Biochemist: The target is a lipoate-protein ligase from Methanosarcinales, or possibly one domain of it: MSRRIGLYKSRGGLIRCEVTLDRDRIRDIILSGDFFLYPEDALIHVTDALYGLSIRSREALVRAIENVYAEYGIISPGCEPADFVSAIRDAIKEENEGVTGEWMSGV

The starting binder is an antibody Fv, numbered sequentially along each chain: VH: EVQLLESGGRLVQPGGSLTLSCAASGFTFSNYTMSWLRQAPGKGLEWVSGIQWRNDRPYYAASVKGRFTISRDNSKNTLYLQMNSLTADDTAVYYCAKDGDSLRQFSYFDYWGQGTLVTVSS VL: DIQMTQSPSTLSASVGDRVNITCRASQSIIDDLAWYQQKPGKAPKFLMYKASNLNTGVPSRFSGSGSGTEFTLTISSLQPDDFATYYCQHTLIAPLTFGQGTKVEIK

Predicted starting complex, target first:
């Protein structure tokens, strides 16, 4: 499994995504950047909600983050659930283009 | 072989509380998401709640959210469902089920227990 | 929440008949669909995952097809052991939901 990095500039700051996939499923994900999330543990809840979801369904990824926002009362000025998904989709763009492939061994 | 055995189902008054247990064996319990499902008499299947293995993150159907609490004890290979504020609509056979794919948030339920009956009646 | 709708609710057929059961999702679930068989007084039995992948030990007369919003379970030659109720279930994102079931009765 190889780590992918994506970036997305939201109105509220740069979102950086580091994602590891097993086939089409999110195995691990780290979100970072200069966006603001409240409460202080909000980011953990967002990343926990994405584990094991398919990257093939943008709607499911957005819905998972929206559900966490509602459940924990998350506030993120200038950042929306869809913005985090845009960073994830940026991380996987080259994977979806076919022949560019990923390193499976030696890397 | 995988075995799941539910217990704790009984007759309860409306507004009452009840805890269900599911004893698991034959697999590495801590590596799998677990769920509770139910089936009211003569009705179809309904997913009630699930708990992820990686972080013990709980999920609930809208019909039970705020009233039910799922938990697990990996040292005892046991899944729990605490049910509060019960109503007649909660009358059902409750099944414990193992998720079949630990790489997914949820997948399919490859093994089911035999069920335990909860009856909510005056 | 994703709603799953099965048709027909009840189906009567003879041994040897080809049987089709349809499952429709209220939004795309890609191929994240499982099928179950349940006999009276028993717990459900897992049949297949990802719309078309048979569980170990399931007879080859069972097959599944579909993606997106419409799925079909087919029994190519109905056997006496196949008298049961069949349920579909999406596995895309919590909350998970089932179809209402299709009862297959042998004439």
């Amino acid at each position: 499994m190889s780590r992918r990095i994506g970036l997305y500039k939201s109105r509220g700051g740069l979102i950086r995504c580091e994602v590891t996939l097993d086939r089409d499923r999110i195995r691990d994900i780290i979100l970072s950047g200069d966006f603001f999330l409240y409460p202080e543990d909000a980011l953990i809840h967002v990343t926990d909600a994405l584990y094991g979801l398919s990257i093939r369904s943008r709607e499911a990824l957005v819905r998972a983050i929206e559900n966490v926002y509602a459940e924990y009362g998350i506030i993120s000025p200038g950042c929306e659930p869809a913005d985090f998904v845009s960073a994830i989709r940026d991380a996987i763009k080259e994977e979806n283009e076919g022949v560019t492939g990923e390193w499976m061994s030696g890397v | 072989e995988v075995q799941l055995l539910e217990s704790g189902g009984r007759l309860v008054q409306p507004g009452g509380s009840l805890t269900l247990s599911c004893a698991a064996s034959g697999f590495t319990f801590s590596n799998y998401t677990m769920s509770w499902l139910r089936q009211a008499p003569g009705k179809g299947l309904e997913w009630v709640s699930g708990i992820q293995w990686r972080n013990d993150r709980p999920y609930y159907a809208a019909s039970v959210k705020g009233r039910f609490t799922i938990s697990r004890d990996n040292s005892k290979n046991t899944l729990y469902l605490q049910m509060n504020s019960l109503t007649a609509d909660d009358t059902a056979v409750y099944y414990c089920a193992k998720d079949g794919d630990s790489l997914r948030q949820f997948s399919y339920f490859d093994y089911w227990g035999q069920g335990t009956l909860v009856t909510v009646s005056s | 929440d994703i709603q799953m709708t099965q048709s027909p609710s009840t189906l009567s057929a003879s041994v040897g008949d080809r049987v089709n059961i349809t499952c429709r999702a209220s939004q795309s679930i890609i191929d994240d669909l499982a099928w179950y068989q349940q006999k009276p007084g028993k717990a459900p039995k897992f049949l297949m995952y990802k719309a078309s992948n048979l569980n170990t030990g399931v007879p080859s007369r069972f097959s599944g097809s579909g993606s997106g919003t419409e799925f079909t379970l087919t029994i190519s030659s109905l056997q006496p052991d196949d008298f049961a109720t069949y349920y579909c279930q999406h596995t895309l994102i919590a909350p998970l939901t089932f179809g209402q079931g299709t009862k297959v009765e042998i004439k």

What is the site like?

Structural biologist: One side of this target site is highly charged, with Asp22, Arg23, Asp24, Arg25, Arg27 and Asp28. Beside it run Asp48 to Ser57 and a helix bearing Ala60, Arg63, Ala64 and Glu71. All structures and binding outcomes here are computed, not measured.

Biochemist: In CDR-H3, heavy-chain Leu103 packs on the target's Arg27, and heavy-chain Arg104 lies against its Arg25. Is the binder worse after Leu103Trp and Arg104Leu?

Structural biologist: No, it is predicted to bind about the same, so the starting design remains the running best. The tryptophan rests on the target's Asp22 and Arg25, and the leucine on Arg25. Two positive charges no longer meet there, but elsewhere light-chain Asp31 pairs with the target's Arg56 while light-chain Lys50 comes unfavorably near it. Gains and losses may cancel.

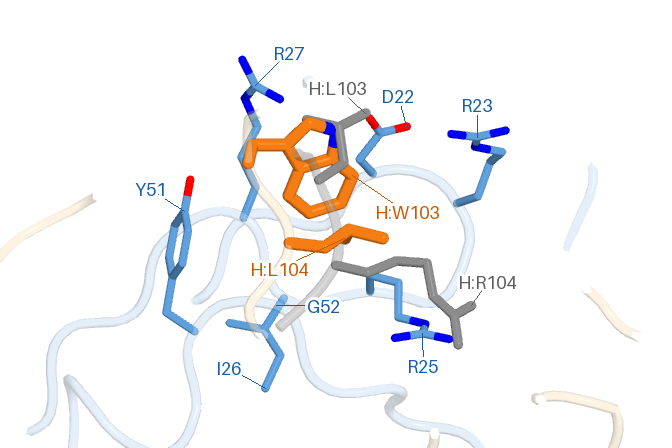
Heavy-chain Leu103Trp and Arg104Leu near the target's Asp22, Arg25 and Arg27, with old side chains gray, new ones orange and target residues blue. In every panel, a dashed line is a polar contact in that particular model; some don't hold up in repeat predictions, and the text doesn't count them.

Biochemist: Does heavy-chain Arg104Glu, at that same position against the target's Arg25, leave binding unchanged?

Structural biologist: No, predicted binding goes up, and this becomes the running best. The glutamate keeps the packing and forms a salt bridge with Arg25, so repulsion turning into attraction is the likely reason. Heavy-chain Asp101 also gains a salt bridge to the target's Arg23.

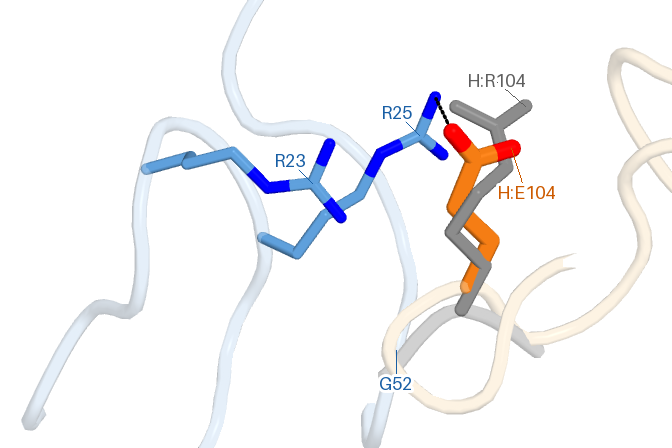
Heavy-chain Arg104Glu with the target's Arg23, Arg25 and Gly52.

Biochemist: In CDR-H2, heavy-chain Asn55 packs on the target's Asp48 and hydrogen-bonds to its side chain and backbone. Does Asn55Asp improve binding?

Structural biologist: No, predicted binding is far worse, and no reliable binding arrangement emerges. Aspartate has nearly the same shape, but it lacks the amide's hydrogen-bond donor and would probably repel Asp48.

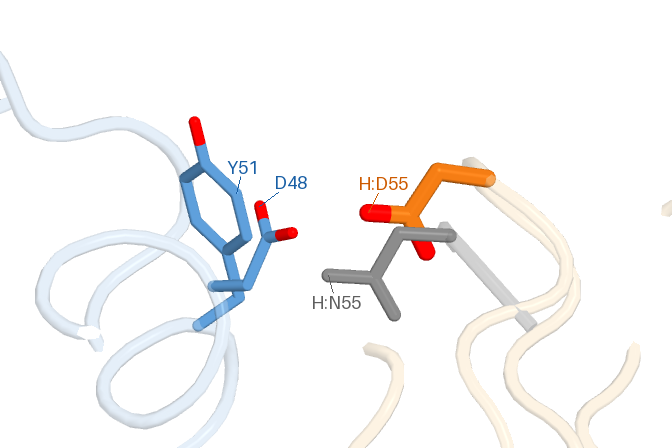
Heavy-chain Asn55Asp with the target's Asp48 and Tyr51.

Biochemist: Heavy-chain Tyr59 grazes the target's Asp48 and Ala49, and heavy-chain Leu103 now packs on its Asp22. If we introduced Tyr59Leu and Leu103Asp, should we expect improvement?

Structural biologist: No, expect a large decline. The leucine makes no lasting contact, and the aspartate pairs with the target's Arg27 but sits close to its Asp22. Salt bridges from heavy-chain Arg57 and Asp101 also disappear. An acid may be awkward among these mixed charges, though either change could be responsible.

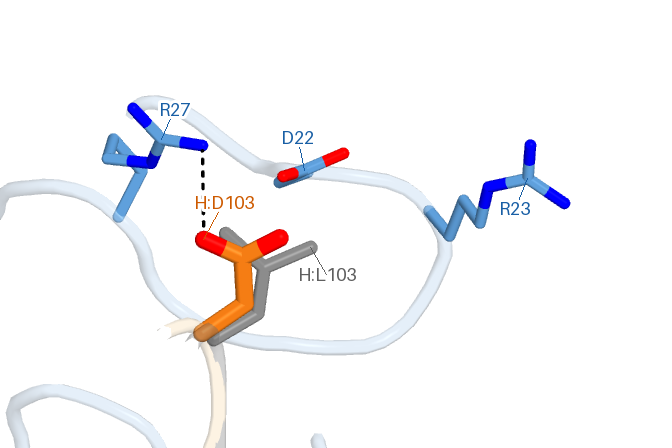
Heavy-chain Leu103Asp with the target's Asp22, Arg23 and Arg27.

Biochemist: Heavy-chain Arg54 forms a salt bridge with the target's Asp28, hydrogen-bonds to its Arg27 backbone and packs on its Tyr51. Following Arg54Phe, how does the binder compare with the running best?

Structural biologist: It is predicted to bind far worse, with no dependable placement on the target. A phenyl ring might pack on tyrosine, but it offers neither charge nor hydrogen bonds, which this position seems to need.

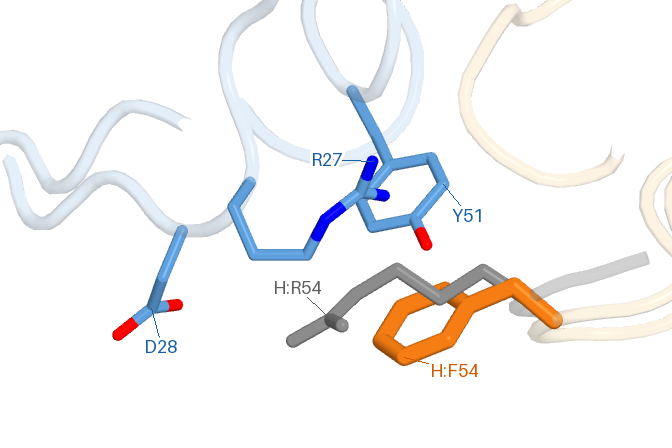
Heavy-chain Arg54Phe with the target's Arg27, Asp28 and Tyr51.

Biochemist: Heavy-chain Gln105 hydrogen-bonds to the target's backbone at Ala49, Tyr51 and Gly52, and packs on Gly52 and Leu53. Is the binder worse after Gln105Tyr?

Structural biologist: Yes, it is predicted to bind worse. Tyrosine keeps the packing but loses the hydrogen bonds, and heavy-chain Asp101 lets go of the target's Arg23. Glutamine's flexible amide probably fits that backbone in a way a rigid ring cannot.

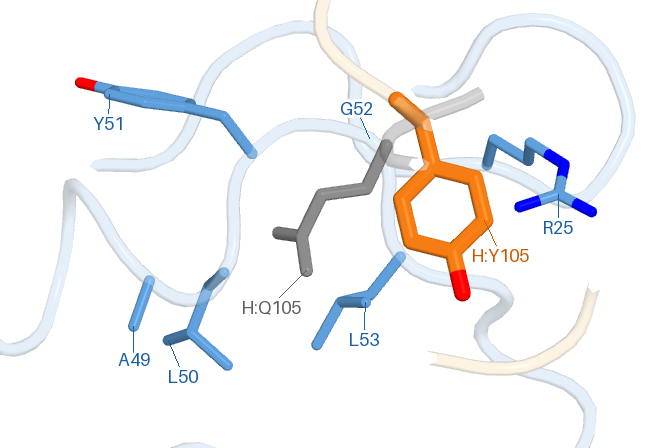
Heavy-chain Gln105Tyr with the target's Ala49, Tyr51, Gly52 and Leu53.

Biochemist: Heavy-chain Gln52 only brushes the target's Asp48 and Tyr51, while heavy-chain Arg54 holds its Arg27, Asp28 and Tyr51. Do Gln52Leu and Arg54Glu leave binding unchanged?

Structural biologist: No, predicted binding falls steeply, and the complex becomes uncertain. Glutamate would face the like charge of Asp28, a plausible cause, although the leucine's share can't be separated.

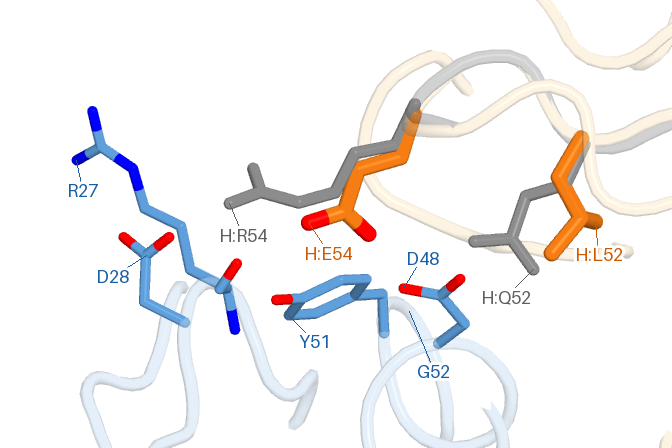
Heavy-chain Arg54Glu and Gln52Leu, laid onto the earlier design's pose, with the target's Asp28, Asp48 and Tyr51.

Biochemist: Light-chain Ile30 packs on the target's Arg56 and Ser57, and heavy-chain Gln105 grips its backbone from Ala49 to Gly52. Do heavy-chain Gln105Arg and light-chain Ile30Thr improve binding?

Structural biologist: No, they make predicted binding much worse. The arginine keeps a hydrogen bond to Ala49 and packing on Leu53, but loses Tyr51 and Gly52, while the threonine hardly reaches Arg56 and Ser57. I suspect the lost backbone bonds, as with tyrosine, but this pair doesn't isolate them.

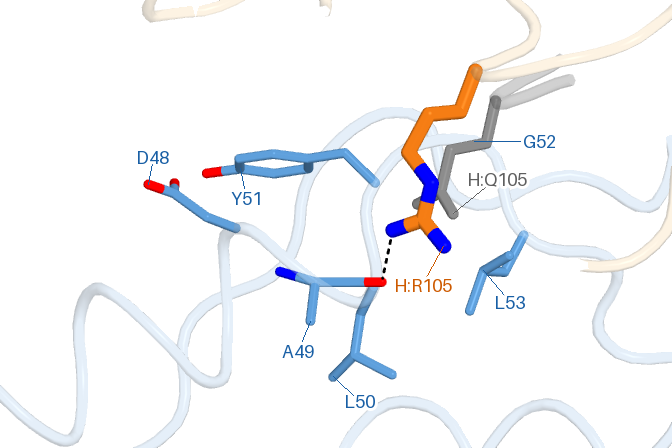
Heavy-chain Gln105Arg with the target's Ala49, Tyr51, Gly52 and Leu53.

Biochemist: Heavy-chain Glu104 pairs with the target's Arg25, light-chain Asp32 with its Arg25 and Arg56, and heavy-chain Gln105 bonds to its backbone. With heavy-chain Glu104Gln and Gln105Asn plus light-chain Asp32Trp, should we expect improvement?

Structural biologist: No, expect a large decline, with no trustworthy complex. Arg25 loses its acidic partners, and the shorter asparagine may not reach the target's backbone. Any of the three changes could contribute.

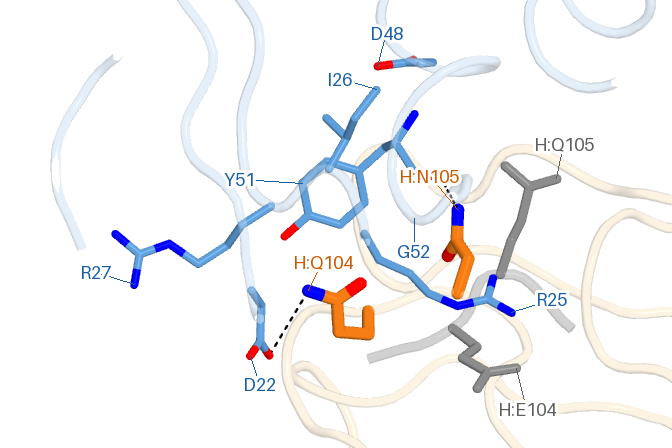
Heavy-chain Gln105Asn and Glu104Gln with the target's Arg25, Tyr51 and Gly52.

Biochemist: Heavy-chain Gln52 makes only slight contact with the target's Asp48 and Tyr51. Following Gln52Asn, how does the binder compare?

Structural biologist: It is predicted to bind worse than the running best. The shorter amide just brushes Tyr51. Glutamine's reach may matter, but such faint contacts don't really explain the decline.

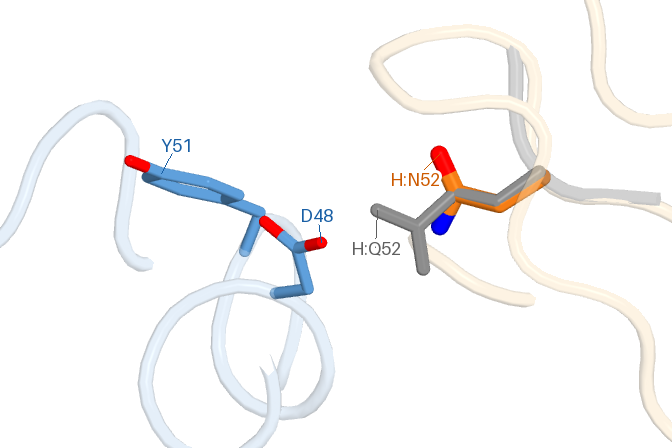
Heavy-chain Gln52Asn with the target's Asp48 and Tyr51.

Biochemist: Light-chain Asp32 forms salt bridges with the target's Arg25 and Arg56. Is the binder worse after Asp32Ser?

Structural biologist: No, predicted binding is about the same, and the running best stays. Serine has no stable contact, and light-chain Lys50 comes near the like charge of the target's Arg23. The aspartate's bridges seem dispensable, perhaps because heavy-chain Glu104 still pairs with Arg25.

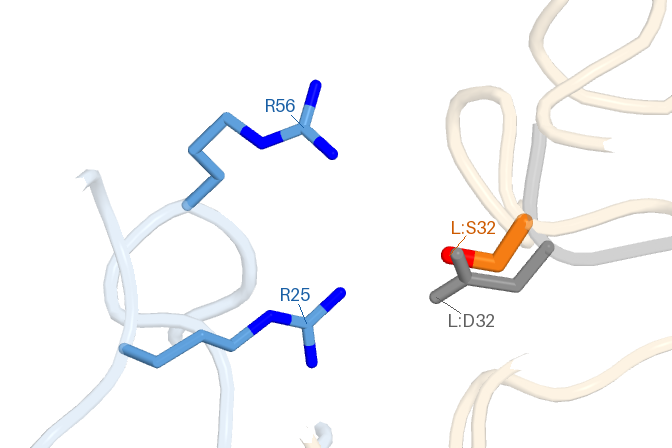
Light-chain Asp32Ser with the target's Arg25 and Arg56.

Biochemist: Heavy-chain Gln52 skims the target's Asp48 and Tyr51, light-chain Gln27 skims its Glu59 and Arg63, and light-chain Leu92 packs on its Ala60. Do heavy-chain Gln52Met and light-chain Gln27Trp and Leu92Trp leave binding unchanged?

Structural biologist: No, predicted binding drops sharply. Light-chain Trp27 packs on Arg63 and Trp92 on Glu59 and Ala60, but the methionine holds nothing, and heavy-chain Arg54 loses its bond to the target's Arg27 backbone. The added packing may come at the heavy chain's expense, though no single change can be blamed.

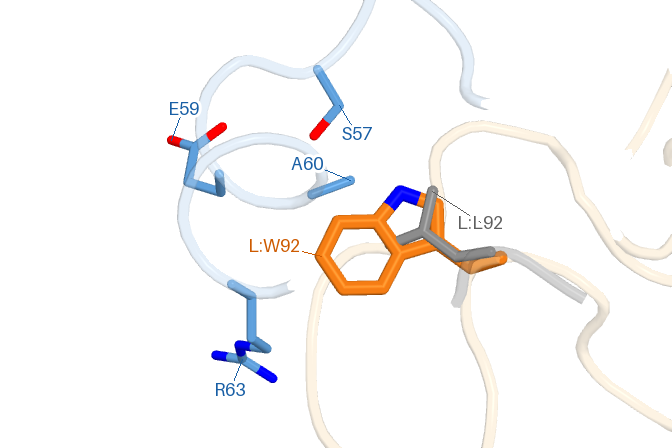
Light-chain Leu92Trp with the target's Glu59, Ala60 and Arg63.

Biochemist: Heavy-chain Asn31 and light-chain Ile29 make no consistent target contact, while light-chain Ile30 packs on the target's Arg56 and Ser57. Do heavy-chain Asn31Ser and light-chain Ile29Val and Ile30Thr improve binding?

Structural biologist: Yes, in the prediction, and all three carry forward into the running best. The serine and valine stay clear of the target, the threonine packs only on Arg56, and heavy-chain Asp101 loses its bridge to the target's Arg23. The contacts don't explain the gain. They leave open a subtle effect on loop shape.

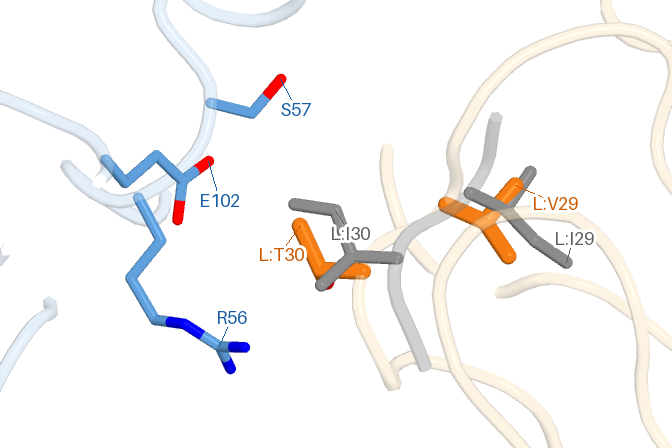
Light-chain Ile30Thr and Ile29Val near the target's Arg56 and Ser57.

Biochemist: Heavy-chain Arg57 packs on the target's Ala49 and pairs with its Glu71, and light-chain Ala94 grazes its Asn67. If we introduced heavy-chain Arg57Leu and light-chain Ala94Asn, should we expect improvement?

Structural biologist: No, expect a large decline, with no convincing bound arrangement. Leucine cannot supply the salt bridge to Glu71, which is a likely cause, though the asparagine may also interfere.

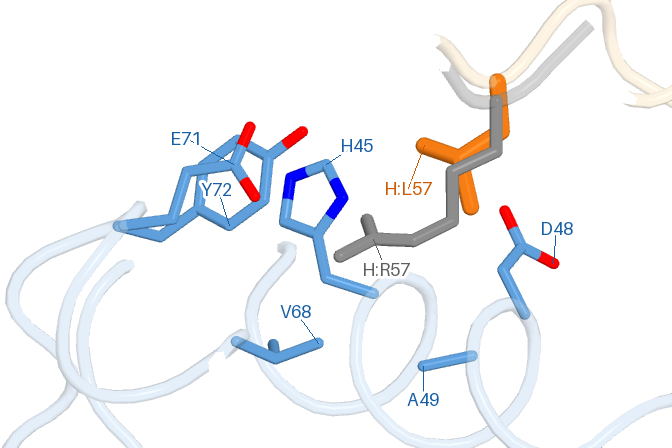
Heavy-chain Arg57Leu, laid onto the earlier design's pose, with the target's Asp48, Ala49 and Glu71.

Biochemist: Heavy-chain Tyr59 brushes the target's Ala49, heavy-chain Leu103 now only brushes its Asp22, Arg25 and Gly52, and light-chain Thr30 packs on its Arg56. Following heavy-chain Tyr59Trp and Leu103Tyr with light-chain Thr30Ile, how does the binder compare?

Structural biologist: It is predicted to bind worse. The tyrosine packs on the target's Arg27 and the isoleucine regains Ser57, but the tryptophan finds no steady partner. Heavy-chain Asn55 trades a hydrogen bond to the target's Asp48 backbone for one to its side chain. These shifts reveal no clear cause.

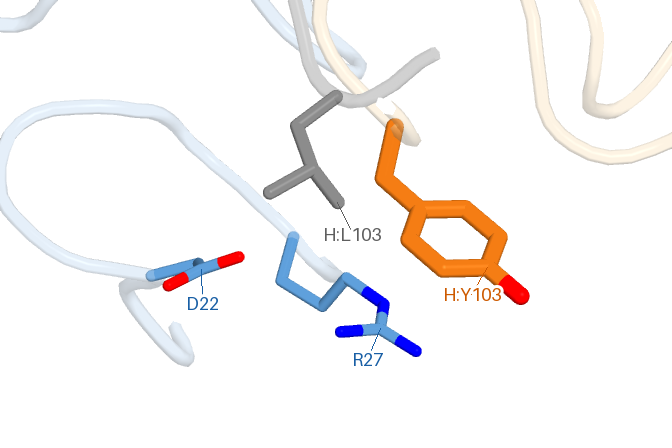
Heavy-chain Leu103Tyr with the target's Asp22 and Arg27.

Biochemist: Heavy-chain Arg54 currently bonds to the target's Arg27 backbone and packs on its Tyr51, and heavy-chain Tyr59 grazes its Ala49. Is the binder worse after Arg54Lys and Tyr59Phe?

Structural biologist: Yes, predicted binding is worse. Lysine keeps the packing but not the hydrogen bond, and phenylalanine has no lasting contact. Heavy-chain Asn55 also loses the target's Asp48 backbone, and heavy-chain Arg57 its bridge to Glu71. Positive charge alone may not replace arginine's guanidinium group, though the phenylalanine could share the blame.

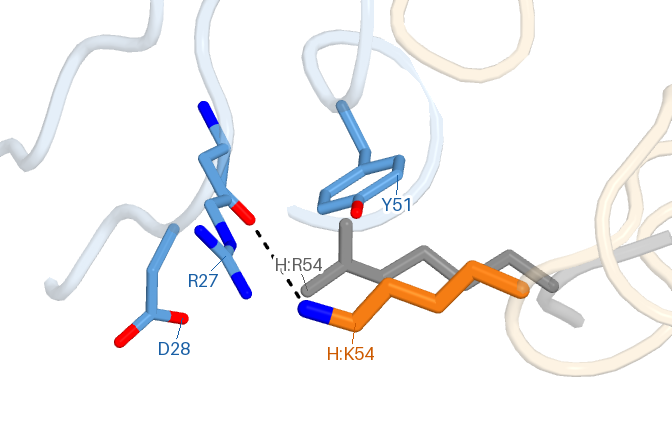
Heavy-chain Arg54Lys with the target's Arg27, Asp28 and Tyr51.

Biochemist: Neither heavy-chain Asp56 nor Asp99 steadily touches the target. Do Asp56Gly and Asp99Asn leave binding unchanged?

Structural biologist: No, predicted binding goes up, and both join the running best. Neither new residue makes steady contact, but heavy-chain Gln52 gains a hydrogen bond to the target's Tyr51 backbone, heavy-chain Asn55 bonds to its Asp48, and heavy-chain Arg57 packs there too. Glycine may let CDR-H2 settle, or shedding negative charge may help near the target's acids. I can't credit either change alone.

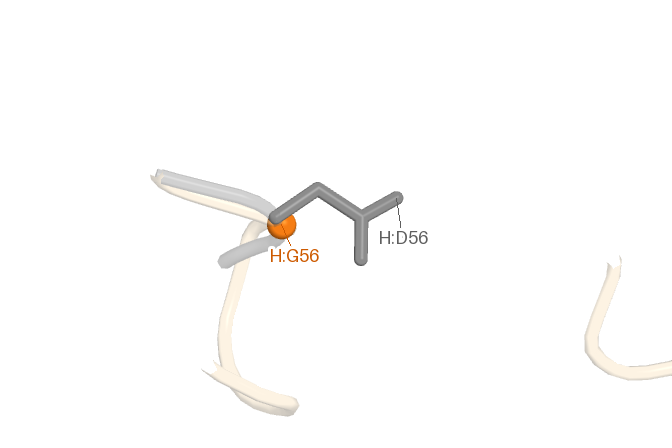
Heavy-chain Asp56Gly, with no target residue close enough to be drawn.

Biochemist: Heavy-chain Glu104 packs and pairs with the target's Arg25, and light-chain Thr30 packs on its Arg56. Do heavy-chain Glu104Leu and light-chain Thr30Tyr improve binding?

Structural biologist: No, predicted binding is far worse, and the binder has no reliable placement. Leucine forfeits the salt bridge, but it was tolerated in an earlier variant in place of arginine, so crowding by the tyrosine may also matter.

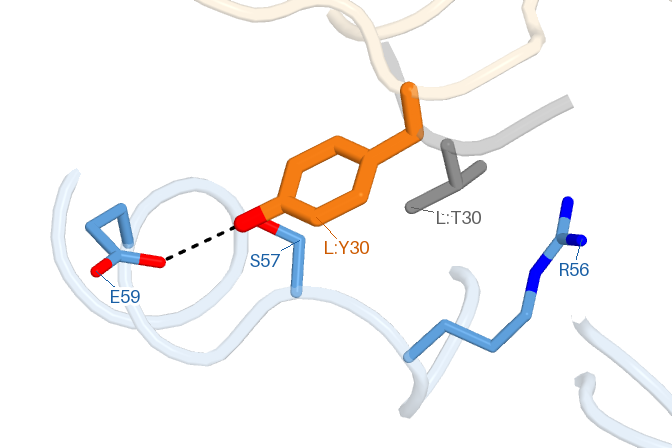
Light-chain Thr30Tyr with the target's Arg56, Ser57 and Glu59.

Biochemist: Which design comes out best overall?

Structural biologist: The one with heavy-chain Asn31Ser, Asp56Gly, Asp99Asn and Arg104Glu, and light-chain Ile29Val and Ile30Thr. It is predicted to bind far better than the start, with a confidently modelled interface: VH: EVQLLESGGRLVQPGGSLTLSCAASGFTFSSYTMSWLRQAPGKGLEWVSGIQWRNGRPYYAASVKGRFTISRDNSKNTLYLQMNSLTADDTAVYYCAKNGDSLEQFSYFDYWGQGTLVTVSS VL: DIQMTQSPSTLSASVGDRVNITCRASQSVTDDLAWYQQKPGKAPKFLMYKASNLNTGVPSRFSGSGSGTEFTLTISSLQPDDFATYYCQHTLIAPLTFGQGTKVEIK

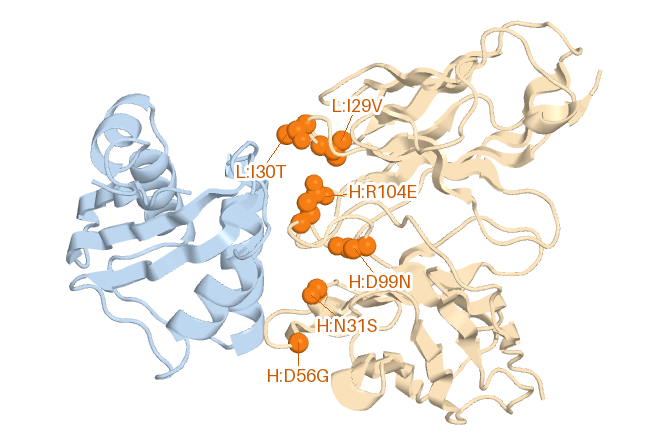
The final complex, with the target pale blue, the binder pale orange and side chains that differ from the start as orange spheres.

Biochemist: So what does this target want from a binder?

Structural biologist: The predictions favor precise polar matching by the heavy chain. Single changes support heavy-chain Glu104 against the target's Arg25, Arg54 against its Asp28 and Arg27 backbone, a neutral Asn55 against its Asp48, and Gln105 along its backbone from Ala49 to Gly52. Heavy-chain Gln52 is preferred over asparagine beside the target's Tyr51. Heavy-chain Arg57 facing the target's Glu71, and neutral residues at heavy-chain 56 and 99, are favored too, but only on evidence from combined changes.

In the best design, light-chain Thr30 packs on the target's Arg56 and light-chain Leu92 and Ile93 on its helix around Ala60, while the salt bridges of light-chain Asp32 look optional. The predictions advise against placing like charges opposite the target's Arg25, Asp28 or Asp48, and against trading hydrogen bonds for bulk, since no variant that introduces an aromatic ring improves predicted binding.